Client: Which surface of the target, a nuclear transport factor 2 family protein from Pseudomonadota, does the binder cover?

Consultant: It covers one face of a beta sheet, the adjoining loops and the edge of a helix. Every complex here is a computed model, so the binding outcomes are predictions rather than measurements.

Client: The target sequence is MDLVEQAKGYYRAYERHDRGFMEENLRPDFTFTSPFDDHIDRDAWWKRCWPKEPLHQKFDFVTVMQDGARVFVAYECTMHIPNATHPDAHFRNAELLTFEDGKLKSVEVFFGDPPRGLTRHEFAVQSGAA

The starting minibinder is SASMEAIYALFAEGLRRQFALNGLSDEKFRRYVERNPPFLEEVLRMLIDSGQLEPFLRFVLPSGFSEEEKEEAMRAVARYARERS

Predicted complex (target, then binder):
């Protein structure tokens, strides 16, 4: 399986709010780690990280690189939140995706620079992500 | 090796500075590193082996490193590569 394309699919599912893709392609024991979250499970990830309507995201990949069962991704994200005080944001992250048996086992996030004028915490509160 | 230790030290310090830029305390950084120590070393090795360390520093952590620190890291990577050959 082409893990580079599968990794890109993860981000396209965010853009399309495609819950079905995630339910089929995340392992039952999937974990998510970021500076805010330490190995949270699928249920917690759905609640804290999954974009809620009408939030819109666009991912522009700078690097997508496979190393065995892992894919390293660096991207710029453009985010629009229609009713927020600061409805438009542009930020950079890098993430390491680990696959097992063709499904996503884990995601680990490195924050790049924050959107101008906001911390990541302030940004998360504004966007409705918990 | 001494070269890898030097690269890791720069990487870790840049990441700490990036946490601070994102409003995250040194305590949060310490917990992140302590919970994920094999992960950080593995990411660093992967970035070095793939030639992606410099783009990563410039793209993801541009405020975590000065230009001089980025150049020092790349010199350390070159020494590391020579030691392996």

What does E42→Q do in the binder's second helix?

Consultant: This variant is about level by the score with the reference, meaning the best design so far, which stays unchanged. A salt bridge to target R70 becomes a hydrogen bond and side-chain contact, suggesting that the charge pair is dispensable.

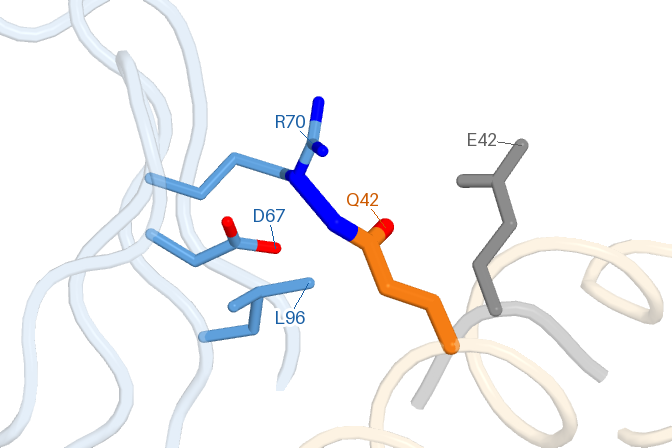
Binder E42→Q near target D67, R70 and L96, with the old side chain gray, the new one orange and target residues blue. Dashes in these pictures mark polar contacts in a single prediction; the text goes by what most predictions agree on, which may be fewer bonds.

Client: What about L40→I/V60→L, in the second and third helices?

Consultant: The pair is superior by the score and becomes the reference. Binder I40 only grazes target F110, which leucine rested against, while the longer L60 reaches target F111 and G112 where valine met A94. Binder V43 also gains target F72 and L96. Better hydrophobic filling may help, but neither mutation is tested alone.

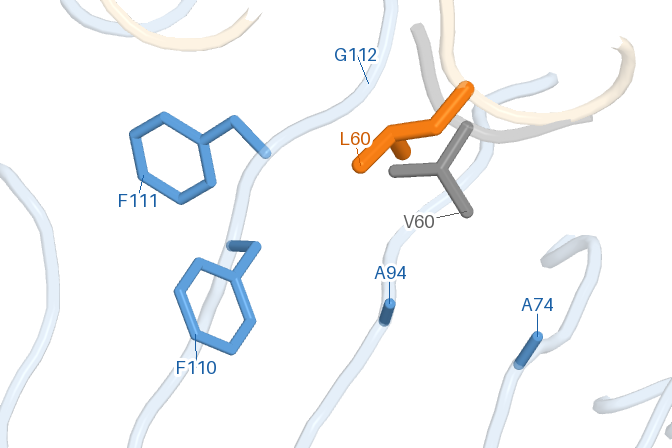
Binder V60→L with target A94, F110, F111 and G112.

Client: And Q18→V/Q52→R, in the first and third helices?

Consultant: By the score this variant is superior, and both mutations carry forward. Binder V18 stays against target G112 but gives up glutamine's hydrogen bonds to D113. Binder R52 settles onto target M65, which glutamine only brushed. Either mutation could be responsible.

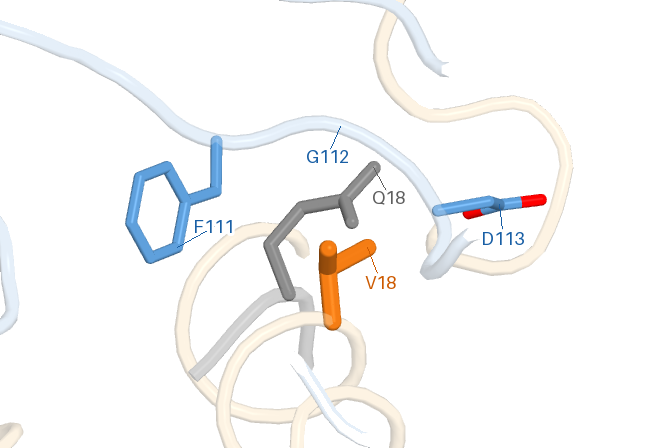
Binder Q18→V beside target F111, G112 and D113.

Client: How does V18→S/F39→Y fare?

Consultant: It is inferior by the score. Serine trades contact with target G112 for a hydrogen bond to the F111 backbone. Tyrosine, in the second helix, bonds to the target F110 backbone but loses V109. The new hydroxyls may not repay the cost of leaving water, though their effects cannot be separated.

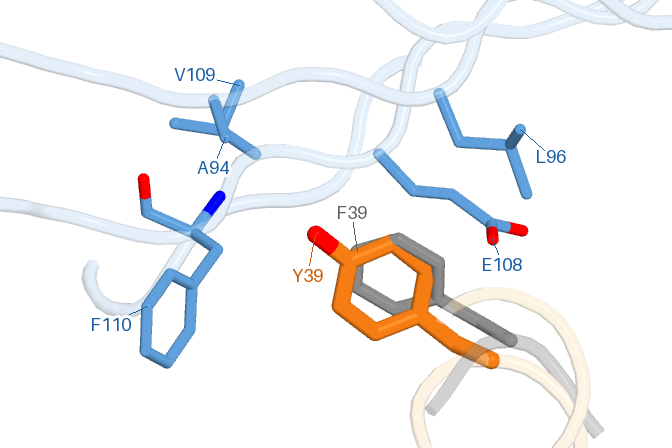
Binder F39→Y among target L96, E108, V109 and F110.

Client: What happens with F56→V in the third helix?

Consultant: The score rates it inferior. Phenylalanine spans target F72 and A94, whereas valine reaches only F72, and nearby binder L60 loses target R92 and N93. The smaller side chain probably leaves this hydrophobic patch underfilled.

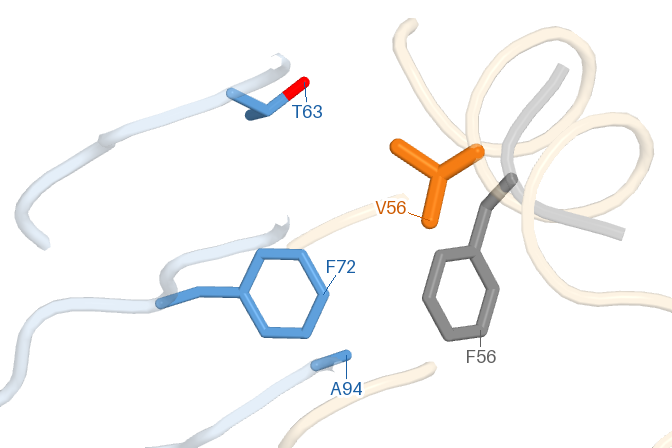
Binder F56→V with target T63, F72 and A94.

Client: And Y32→L/I40→V, both in the second helix?

Consultant: That variant is far inferior by the score, and no reliable complex emerges. In the reference, binder Y32 lies against target S34, P35 and F110 and hydrogen-bonds to the V109 backbone, while I40 touches F110. Both side chains shrink, so the cause is ambiguous.

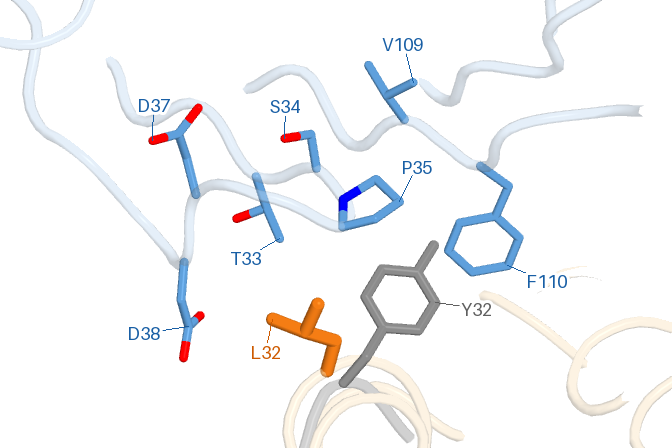
Binder Y32→L near target S34, P35, V109 and F110.

Client: What does Y32→E/L60→F give?

Consultant: It too is far inferior by the score, with its placement uncertain. Glutamate substitutes a charge for the tyrosine ring. Phenylalanine adds bulk where binder L60 fits among target R92, N93, A94, F111 and G112. Either could disturb the fit.

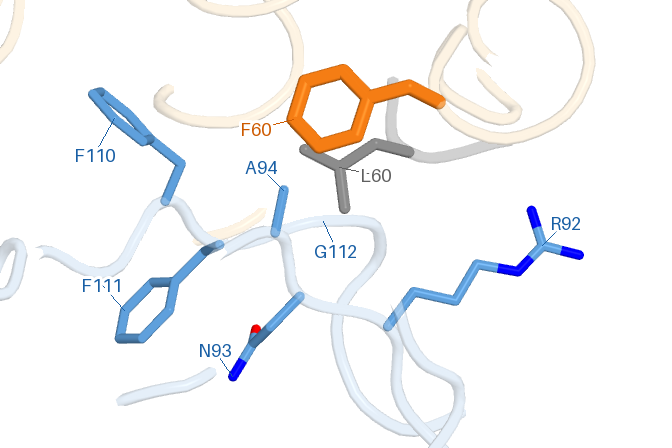
Binder L60→F among target R92, N93, A94, F111 and G112.

Client: And Y32→I by itself?

Consultant: Far inferior by the score, again without a dependable binding arrangement. This isolates the tyrosine. Isoleucine is hydrophobic but has neither the ring that covers target P35 nor a hydroxyl for the V109 backbone. All three replacements suggest that one or both features matter.

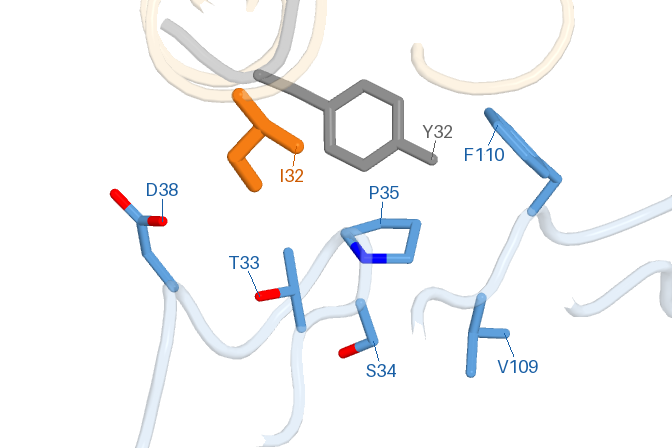
Binder Y32→I beside target S34, P35, V109 and F110.

Client: What about reversing a charge with E42→R?

Consultant: The reversal is superior by the score and joins the reference. In the preceding reference, glutamate forms a salt bridge with target R70 but sits near the negative D67. Arginine removes that repulsion, yet lies against the equally positive R70. The contacts do not fully explain the gain.

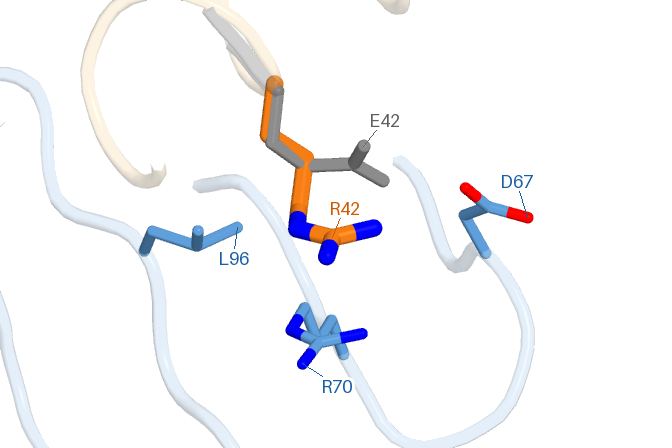
Binder E42→R with target D67, R70 and L96.

Client: How does L21→M/F56→K compare?

Consultant: By the score, it is far inferior. Methionine, in the first helix, keeps leucine's contact with target P114. Lysine leaves target F72 and A94 and just skims T63, while binder V18 and N22 lose G112. A charge plausibly suits the hydrophobic patch poorly, though methionine may contribute.

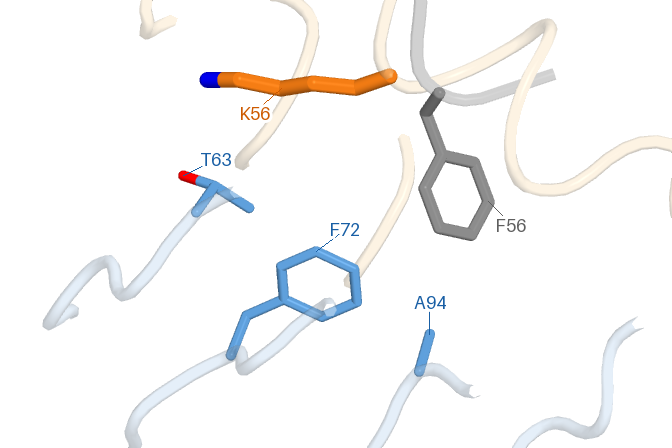
Binder F56→K near target T63, F72 and A94.

Client: What does V18→H do alone?

Consultant: It comes out far inferior by the score. Histidine keeps valine's contact with target G112 and adds hydrogen bonds to D113 and the F111 backbone. However, binder F39 loses target V109, and L60 loses N93 and A94. The ring may shift the binder at a cost those bonds cannot offset.

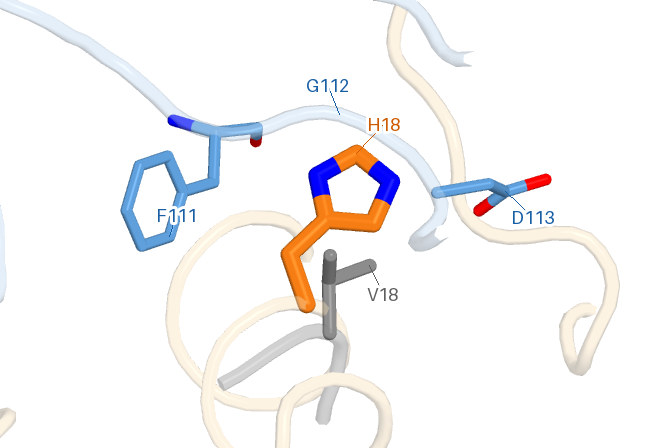
Binder V18→H beside target F111, G112 and D113.

Client: And F56→V, now that the reference carries R42?

Consultant: This time it is far inferior by the score. Valine again keeps target F72 and loses A94, and binder L60 again loses target R92 and N93. That supports the underfilling explanation, although it leaves the larger penalty unexplained.

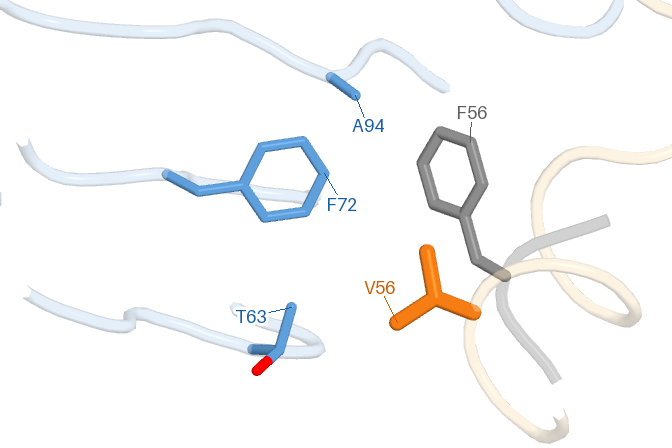
Binder F56→V against target T63, F72 and A94.

Client: What if the ring changes position, with F56→Q/L60→F?

Consultant: The score marks this variant as far inferior. Glutamine turns to hydrogen-bond with target T63, and binder F60 takes over target F72 and A94. In doing so it abandons leucine's contacts with target R92, N93 and F111 through D113. One ring apparently cannot do both residues' jobs.

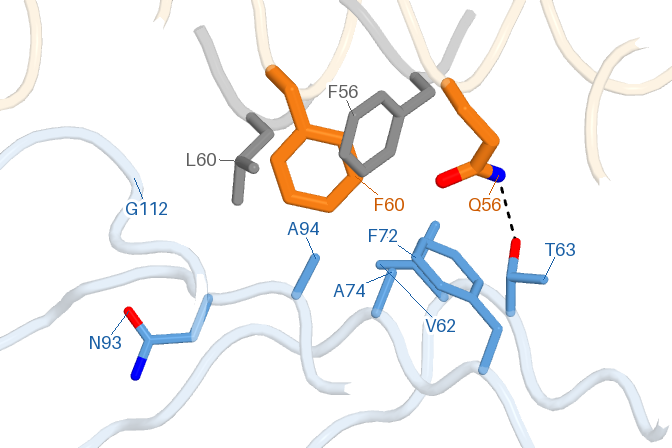
Binder F56→Q/L60→F with target T63, F72, A94 and G112.

Client: How about F39→M?

Consultant: Methionine is inferior by the score. It retains target E108 and F110 but loses phenylalanine's contacts with L96 and V109. A broad, rigid ring seems to cover these strands better than a flexible chain.

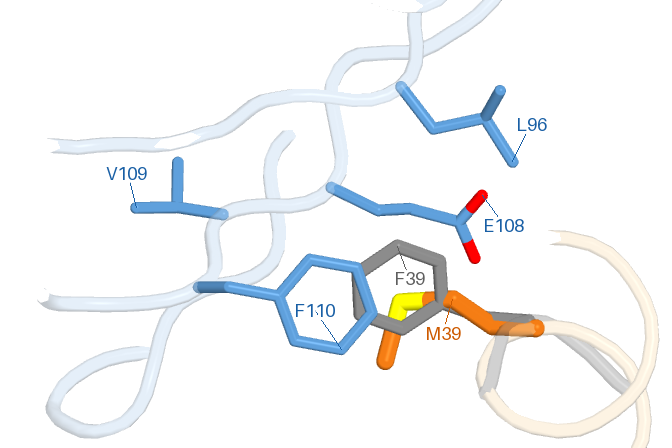
Binder F39→M over target L96, E108, V109 and F110.

Client: And N22→D/R42→Q?

Consultant: Together they are inferior by the score. Aspartate, in the first helix, gains a salt bridge with target R120 but loses asparagine's hydrogen bond to the G112 backbone, perhaps because it lacks a side-chain donor. Glutamine hydrogen-bonds to target D67 and stays against R70. Since it also undoes a favorable mutation, aspartate cannot be singled out.

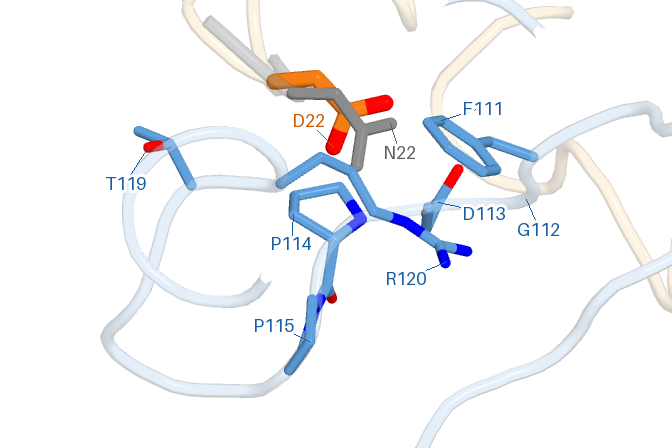
Binder N22→D near target G112, P114 and R120.

Client: What comes of R35→F/F59→I, in the second and third helices?

Consultant: The result is far inferior by the score. Binder F35 still touches target D38 but cannot form arginine's salt bridge. Binder I59 keeps target V62 and the backbone hydrogen bond with R92, but loses the ring's packing against A74, Y75 and R92. Either loss could matter.

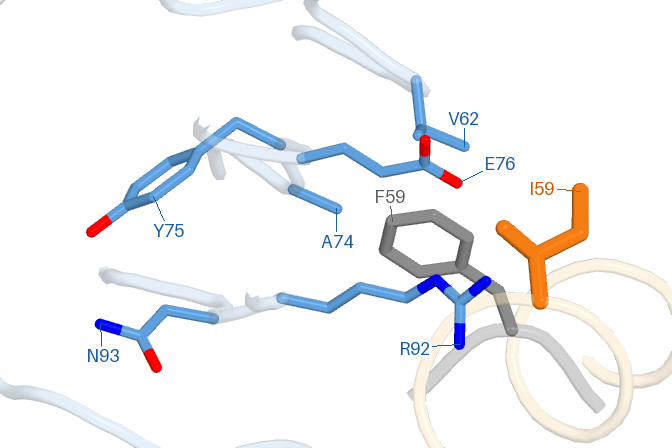
Binder F59→I with target V62, A74, Y75 and R92.

Client: And L47→M in the second helix?

Consultant: It proves superior by the score and is kept. Methionine contacts target F72 as leucine does, while binder S50 gains target M65 and L60 loses R92 and F111. Flexibility may improve the fit against the ring, but the contacts give no clear reason.

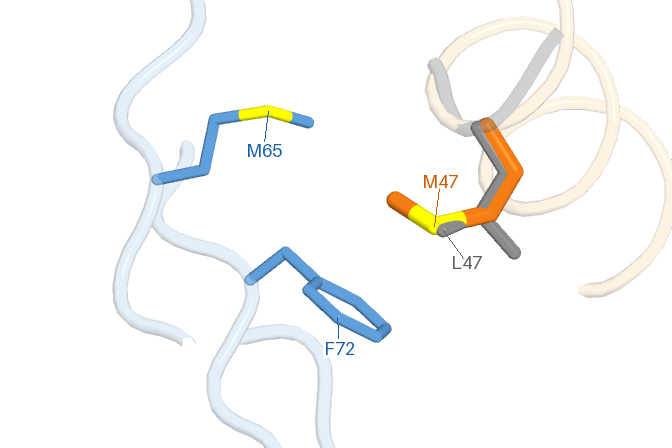
Binder L47→M beside target M65 and F72.

Client: Which design is best overall?

Consultant: That last variant, which carries Q18→V/L40→I/E42→R/L47→M/Q52→R/V60→L. It is far superior to the start by the score, and its interface is predicted with confidence.

Its sequence is SASMEAIYALFAEGLRRVFALNGLSDEKFRRYVERNPPFIERVLRMMIDSGRLEPFLRFLLPSGFSEEEKEEAMRAVARYARERS

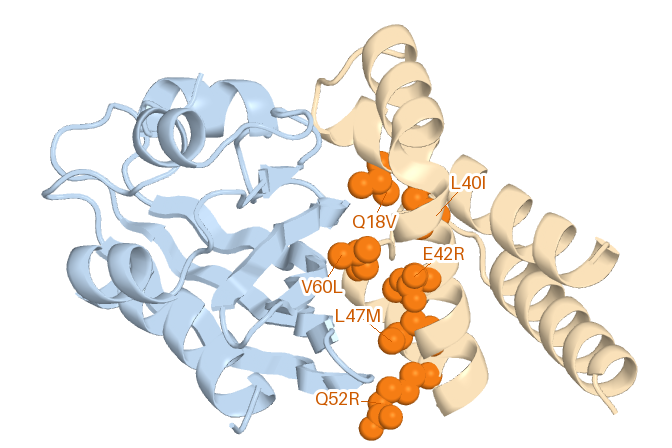
The final complex, with the target pale blue, the binder pale orange and side chains that differ from the start as orange spheres.

Client: So what does this target want from a binder?

Consultant: The predictions favor hydrophobic coverage of the sheet around target F72, A94, L96 and F110. On the binder, that means phenylalanine at 39 and 56, methionine at 47 and tyrosine at 32, which also reaches target P35 and the V109 backbone. Compact valine at 18 and arginine at 42 suit the edges. I40, R52 and L60 arrive in favorable pairs, and N22, R35 and F59 are replaced only in unfavorable pairs, so their individual importance is less certain.

The models argue against removing the rings at binder positions 32, 39 and 56, putting histidine at 18, or trading close packing for extra hydrogen bonds or salt bridges, which do not reliably improve predicted binding here.